# Antibody Fv substitutions against a Halieaceae ArsR/SmtB family metalloregulator

Target, an ArsR/SmtB family transcription factor, possibly a single domain: MDAHQVFSVLANETRLRCLNLVLRYDEICVCELVDTLGISQPTVSKALSALKQAGILADRRDARWTYYRKNPAMPEWIGAIVSSTLRHLRHLEPYRGDSDRFVPQMAMGGGGKCAV

Starting Fv, numbered sequentially along each chain: VH: QVQLQQSDAELVKPGASVKISCKASGYTDDFFYFHWVKQKPEQGLEWIGYIEIDDGFTKYNEKFKGKATLTADKSSSTAYMQLNSLTSEDSAVYFCKMGTGYYWGQGTTLTVSS VL: DIVMTQSQKFMSTSLGNRVSVTCKASQNLPNFLAWFQQKPGQSPKTLIYSVRSRASGVPDRFTGSGSGTDFTLTINNVQSEDLAEYFCQQLDYYLYTFGGGTKLEIK

Backbone model:
């Protein structure tokens, strides 16, 4: 993926909000992001899929839920752009508020799965 | 499980300063926000500000600028609130909390007595 | 700043009843609203986040509802241990503001 495609993927508030949370935690379920962001599941899922296609996130599927994490194979130069961007954004709204509102399902006594 | 342990109750004289601590233990992220909340009887809960443990970034309720100073020590996972120029109006229970109410400390009672 | 109003400062009920604690915001909120329980002499405990999601260990008799400016905490089948003060908090804007609280008494 070339540089302008990376910047194009990052030029979206919903994708940046998802990325800010996913890179803080080992693994995040789509449902946790929906609750935190107050954005519909289809919109969140589309944002996460775009970040996966860009090689920034990796996913796994468990029954009917998809979990996302940092892509361990993410190129170093992309990682540097993402890290620098998020360091600036994490103290700005809505990214700061998203971090405060996040309630991880694993911390809720669940087995790391979204409840239905 | 995350736990927040605050320092013991304080009895201080008007005009003095006090420093209240809040230590986090358990699994935590690389960075997170410690919020501070004041509770007086019959006046409810009042948000003071937050500090981000990793880089020390702070935000204050304008009402508490000059009264409260927030600091943190990442290596010990401890946040601090210093209250300056104490008056009887500062007598309250002070809570730290992680994020927007996910975990609360046990509270630190401050009594300012002449 | 967003003002959170709990118009009922006190409520009294009997065991087994249903009670509703209300909270009104001065402007529309997204789903960024939480409810806390505070028993005498204790720190607050999170009951509900994101308007309707129960925190870990919270019985299913506690439910949250509402949207826009009007939010409700409903306690079904009230138990003696529900004697507490209940606060709402908005989490949309960084100057997070609390409702004034509603004290529930069990007669």
């Amino acid at each position: 993926m070339d540089a302008h495609q990376v910047f194009s993927v990052l030029a979206n508030e919903t994708r940046l909000r998802c990325l800010n949370l996913v890179l803080r935690y080992d693994e995040i379920c789509v449902c946790e992001l929906v609750d935190t962001l107050g954005i519909s599941q289809p919109t969140v899922s589309k944002a996460l899929s775009a970040l996966k296609q860009a090689g920034i996130l990796a996913d796994r599927r468990d029954a009917r839920w998809t979990y996302y994490r940092k892509n361990p194979a993410m190129p170093e130069w992309i990682g540097a752009i993402v890290s620098s961007t998020l360091r600036h954004l994490r103290h700005l709204e809505p990214y700061r508020g998203d971090s405060d509102r996040f309630v991880p399902q694993m911390a809720m006594g669940g087995g790391g799965k979204c409840a239905v | 499980q995350v736990q927040l342990q605050q320092s013991d109750a304080e009895l201080v004289k008007p005009g003095a300063s006090v420093k209240i601590s809040c230590k986090a233990s358990g699994y935590t992220d690389d960075f997170f926000y410690f919020h501070w909340v004041k509770q007086k009887p019959e006046q409810g809960l009042e948000w003071i500000g937050y500090i981000e443990i990793d880089d020390g970034f702070t935000k204050y309720n304008e009402k508490f600028k000059g009264k409260a100073t927030l600091t943190a020590d990442k290596s010990s996972s401890t946040a601090y609130m210093q209250l300056n120029s104490l008056t009887s109006e500062d007598s309250a229970v002070y809570f730290c909390k992680m994020g927007t109410g996910y975990y609360w400390g046990q509270g630190t009672t401050l009594t300012v007595s002449s | 700043d967003i003002v959170m109003t709990q118009s009922q400062k006190f409520m009294s009920t009997s065991l087994g009843n249903r009670v509703s604690v209300t909270c009104k915001a001065s402007q529309n909120l997204p789903n960024f609203l939480a409810w806390f329980q505070q028993k005498p002499g204790q720190s607050p405990k999170t009951l509900i986040y994101s308007v309707r999601s129960r925190a870990s260990g919270v019985p299913d008799r506690f439910t949250g509802s509402g949207s826009g400016t009007d939010f409700t905490l409903t306690i079904n089948n009230v138990q003696s241990e529900d004697l507490a003060e209940y606060f709402c908090q908005q989490l949309d804007y960084y100057l997070y503001t609390f409702g004034g609280g509603t004290k529930l008494e069990i007669k």

All structures and binding effects described here come from computation rather than measurement.

## Step 1: light R54S

Light R54, in CDR-L2, has no persistent contact with the target. Replacing it with serine leaves predicted affinity about the same. The backbone of light S54 hydrogen-bonds to that of target G109, with no evident benefit, and the starting design remains the baseline.

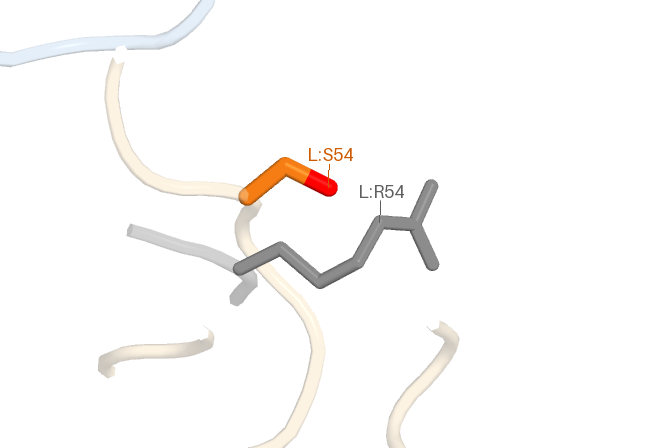
Light R54S, with the old side chain gray and the new one orange; target residues, blue in close-ups, are too distant to appear. The close-ups each come from a single predicted structure, whose polar contacts are dashed; the discussion ignores those that don't recur across predictions.

## Step 2: heavy G101Y

Heavy G101, in CDR-H3, has no side chain and no lasting target contact. With tyrosine here, predicted affinity rises sharply, and the variant becomes the baseline. The new ring lies against target R101, while light L91 loses its packing with that residue. An aromatic face suits arginine's long, flat-ended side chain and probably fills space that glycine leaves empty.

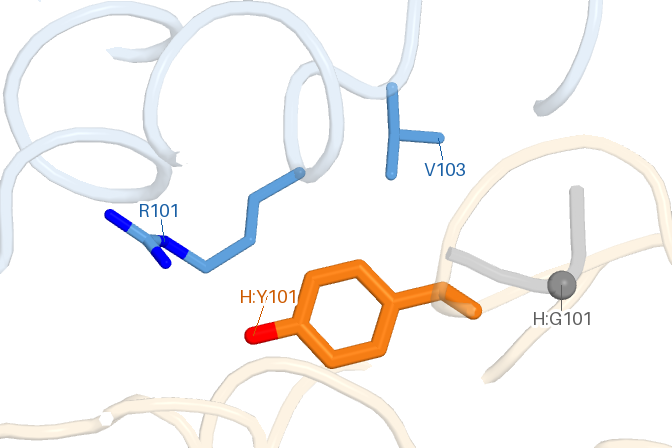
Heavy G101Y with target R101 and V103.

## Step 3: heavy F57Y

Heavy F57, in CDR-H2, rests against H91 in a target loop. Tyrosine is an about equally good predicted binder and is not adopted. Its ring makes the same contact, and the added hydroxyl appears to contribute little.

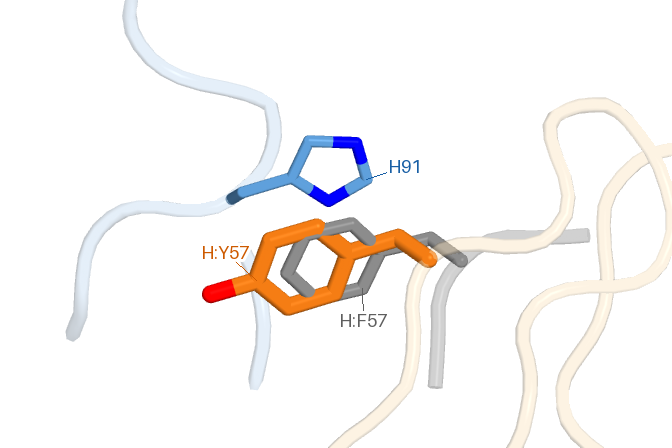
Heavy F57Y with target H91.

## Step 4: heavy E52D

Heavy E52, in CDR-H2, forms a salt bridge with target R90 and a hydrogen bond with target H91. Shortening it to aspartate is expected to enhance affinity, so the substitution joins the baseline. Heavy D52 keeps the salt bridge and trades the hydrogen bond for packing against target H91. A less flexible acid may cost less to hold in place, though the contacts alone do not explain the gain.

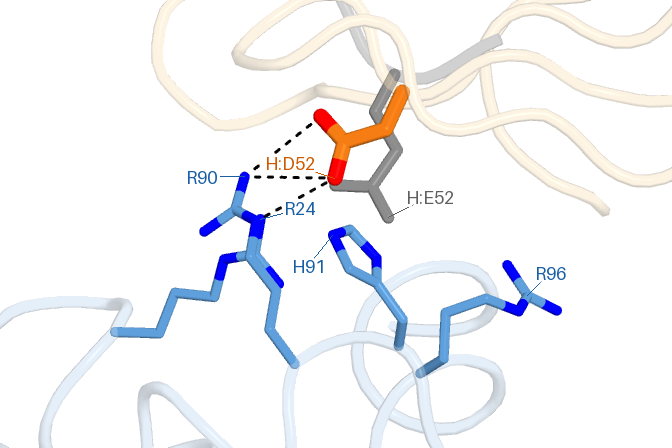
Heavy E52D with target R24, R90, H91 and R96.

## Step 5: heavy H35N

Heavy H35, in CDR-H1, both hydrogen-bonds to and lies against target D100. Predicted affinity falls with asparagine, and histidine stays. Heavy N35 retains the hydrogen bond but not the packing, and new bonds from heavy Y33 and D52 to target R24 do not compensate. The larger imidazole may fit this site better.

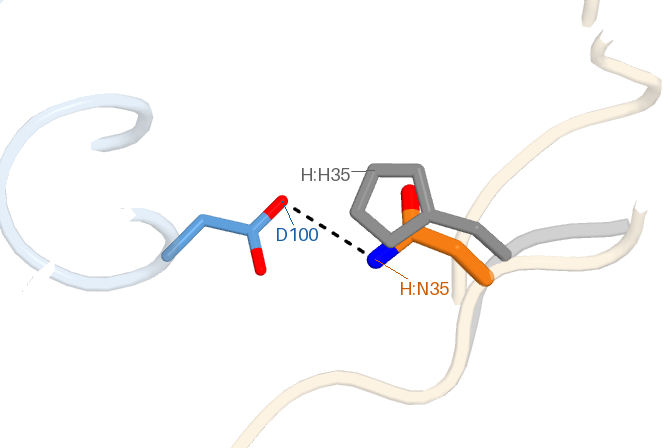
Heavy H35N with target D100.

## Step 6: heavy Y50I

Heavy Y50, in CDR-H2, lies along target R96 and hydrogen-bonds to it. Isoleucine is expected to make little difference, so the baseline stands. It preserves the packing without the hydrogen bond, while heavy K59 gains a salt bridge to target E93 and heavy H35 loses its packing with target D100. These changes may offset one another.

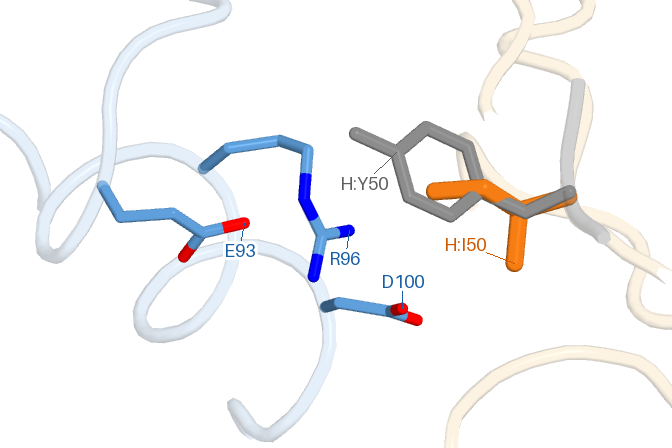
Heavy Y50I with target E93, R96 and D100.

## Step 7: light Y96R

Light Y96, in CDR-L3, hydrogen-bonds to target R96. The arginine variant is a poorer predicted binder and is set aside. The new side chain forms a salt bridge with target D100 but also sits near the positive charge of target R96, and heavy Y101 loses its packing with target R101. Repulsion and disturbed packing probably outweigh the new ion pair.

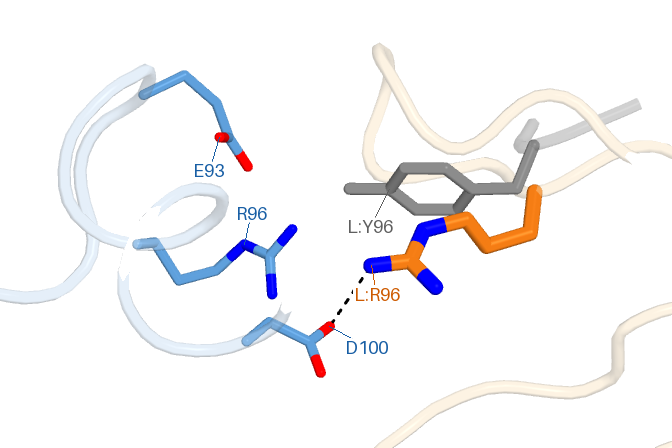
Light Y96R with target E93, R96 and D100.

## Step 8: heavy F32Y + light Y49L

Heavy F32, in CDR-H1, contacts the target helix at R24 and Y25, while framework residue light Y49 contacts target V103 and M108. Together, the substitutions leave predicted affinity essentially level, and neither is kept. Heavy Y32 touches the same residues, whereas light L49 reaches only target V103. Each may be neutral, or their effects may cancel.

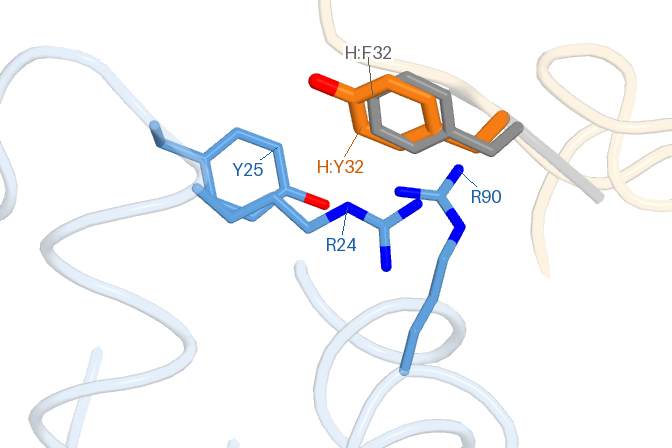
Heavy F32Y with target R24, Y25 and R90.

## Step 9: heavy Y33N

Heavy Y33, in CDR-H1, spans target R96, S99 and D100 along a helix. Asparagine is expected to reduce affinity and is not carried forward. Heavy N33 gains a hydrogen bond to target D100 but no longer covers the other residues. Neighboring contacts also disappear, including that of heavy F32 with target R24, suggesting that the broad ring helps seat this region.

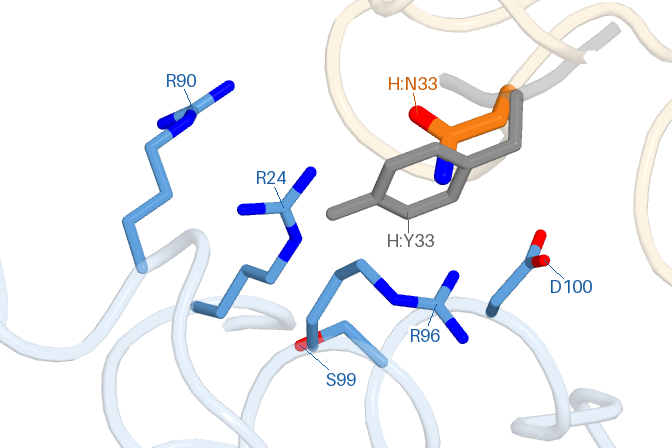
Heavy Y33N with target R24, R90, R96, S99 and D100.

## Step 10: light L91F

Light L91, in CDR-L3, hydrogen-bonds to target R101 through its backbone. Predicted affinity hardly moves with phenylalanine, and the baseline is unchanged. The backbone bond persists and the ring adds packing against target R101, so extra bulk here seems to offer little.

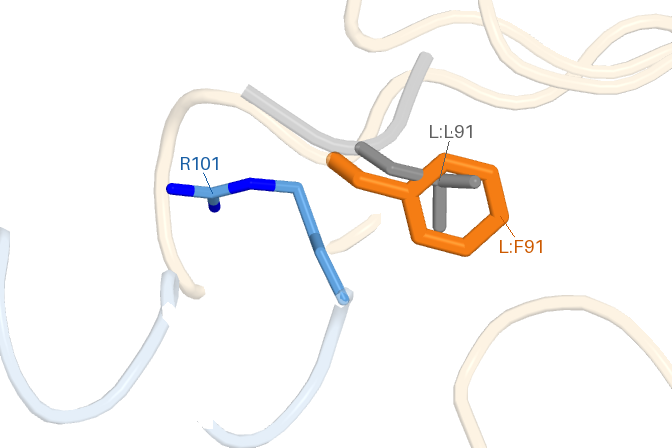
Light L91F with target R101.

## Step 11: heavy Y33N + light Y96F

Heavy Y33 covers target R96, S99 and D100, and light Y96 hydrogen-bonds to target R96. Predicted affinity decreases steeply when both are replaced, so both tyrosines stay. Heavy N33 hydrogen-bonds to target D100, but light F96 only grazes target R96 and D100. The bonds from heavy Y50 to target R96 and from light L91 to target R101 also vanish. The drop exceeds that of heavy Y33N alone, suggesting that the light Y96 hydroxyl matters, at least in this background.

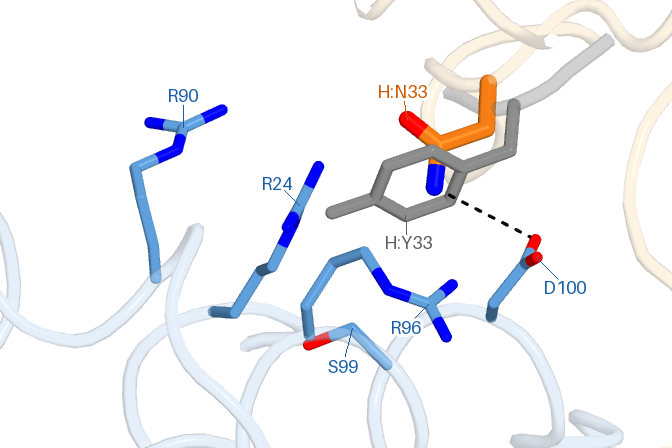
Heavy Y33N with target R24, R90, R96, S99 and D100.

## Step 12: light F32G

Light F32, in CDR-L1, nestles among target T36, L37, G38 and R101. Glycine is expected to hurt binding, and phenylalanine is retained. Only a marginal contact with target R101 remains at this position. The likely cost is the lost ring surface, which new polar contacts from the heavy chain do not make up for.

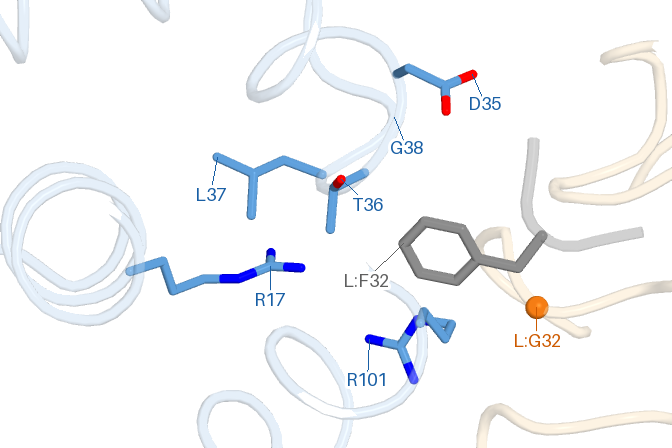
Light F32G with target R17, D35, T36, L37, G38 and R101.

## Step 13: heavy F32Y + light L91A

Heavy F32 sits against target R24 and Y25, and the light L91 backbone bonds to target R101. Predicted affinity increases with this pair, and both substitutions enter the baseline. Each position keeps its contacts. Nearby, heavy Y33 gains packing and a hydrogen bond with target R24, and heavy T100 gains a hydrogen bond to target D100. The interface may settle more closely, but neither substitution is tested alone, so the credit cannot be divided.

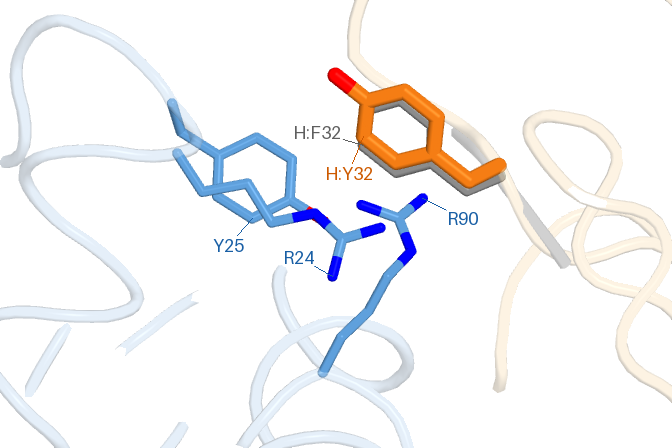
Heavy F32Y with target R24, Y25 and R90.

## Step 14: light Y94L

Light Y94, in CDR-L3, only brushes target E93 and R96. Leucine brings no appreciable change in predicted affinity and is not adopted. It makes no sustained target contact, and light Y96 loses a hydrogen bond to target D100. Position 94 appears peripheral.

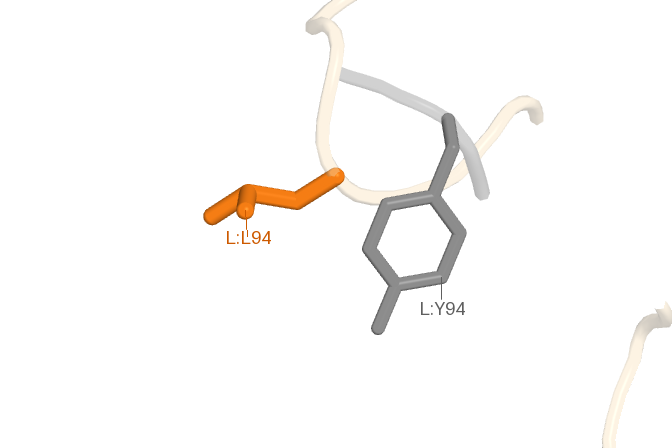
Light Y94L, with the old binder overlaid on the new pose and no target residue near enough to draw.

## Step 15: light S50D

Light S50, in CDR-L2, hydrogen-bonds to the backbone of target D35. The aspartate variant is a much poorer predicted binder, so serine stays. The hydrogen bond gives way to a close approach between negative charges. Light N31 also loses its bond to the target D35 backbone, and light Y49 loses its packing with target V103, consistent with repulsion loosening this edge.

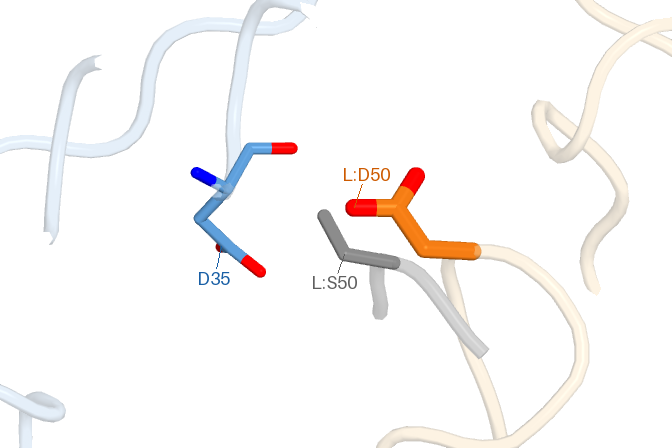
Light S50D with target D35.

## Step 16: heavy Y101A

Heavy Y101 lies against target R101 and V103. Predicted affinity falls on trimming it to alanine, and the baseline holds. Heavy A101 has no persistent target contact, and neighboring heavy T100 loses hydrogen bonds to the target D100 backbone. Together with step 2, this suggests that the ring both supplies contact surface and steadies CDR-H3.

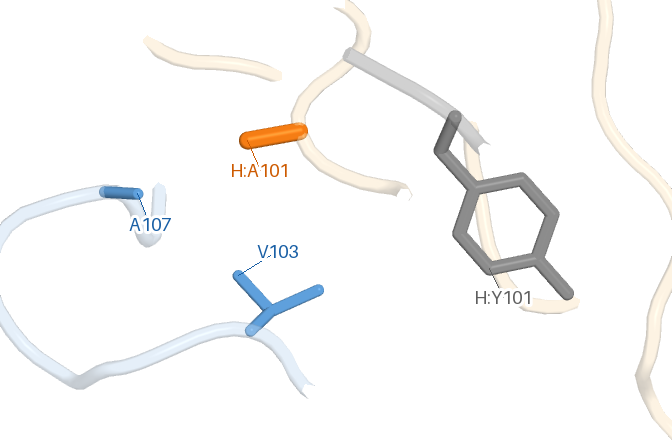
Heavy Y101A with target V103 and A107, with the old binder overlaid on the new pose.

## Step 17: light S53N

Light S53, in CDR-L2, hydrogen-bonds to target D35. Asparagine is expected neither to help nor to hurt noticeably, and is not kept. It makes the same bond, so either neutral donor appears adequate, although heavy Y33 loses its packing with target R24.

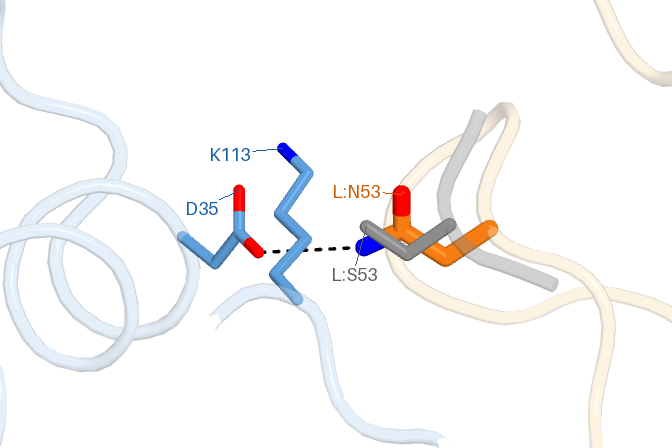
Light S53N with target D35 and K113.

## Final design

The best design is the step 13 baseline, carrying heavy F32Y + E52D + G101Y and light L91A. It is a far better predicted binder than the start, and its interface is modelled with confidence.

Final sequence: VH: QVQLQQSDAELVKPGASVKISCKASGYTDDFYYFHWVKQKPEQGLEWIGYIDIDDGFTKYNEKFKGKATLTADKSSSTAYMQLNSLTSEDSAVYFCKMGTYYYWGQGTTLTVSS VL: DIVMTQSQKFMSTSLGNRVSVTCKASQNLPNFLAWFQQKPGQSPKTLIYSVRSRASGVPDRFTGSGSGTDFTLTINNVQSEDLAEYFCQQADYYLYTFGGGTKLEIK

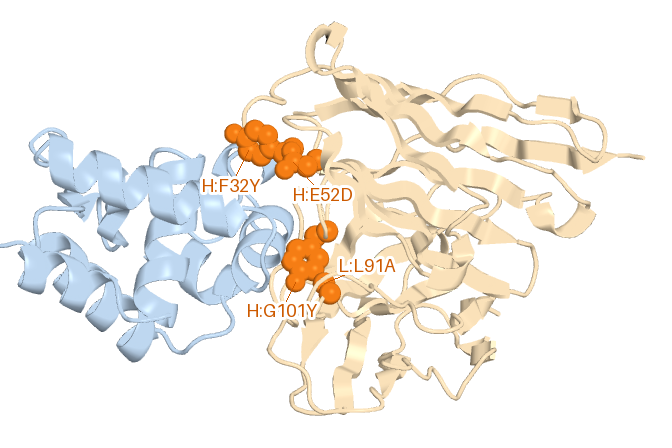
The final complex, with the target pale blue, the binder pale orange and side chains that differ from the start as orange spheres.

## What the predictions favor

The predictions favor aromatic coverage of the target's R96–V103 stretch and the adjoining L37–G38 patch. Heavy Y33, heavy Y101 and light F32 provide it, and smaller residues at each lower predicted affinity. Around target R96 and D100, polar rings are preferred: histidine at heavy 35 and tyrosine at light 96.

Target R90 is met by heavy D52, D54 and D55, with aspartate favored over glutamate at heavy 52. Target D35 suits neutral hydrogen-bond donors at light 31, 50 and 53. Heavy Y32, against target R24 and Y25, is favored in combination with alanine at light 91, which binds target R101 through its backbone.

Heavy 50 and 57 and light 53, 54 and 94 tolerate the alternatives tried. The predictions argue against shrinking the central rings or placing like charges together, particularly an acid at light 50 beside target D35 or an arginine at light 96 beside target R96.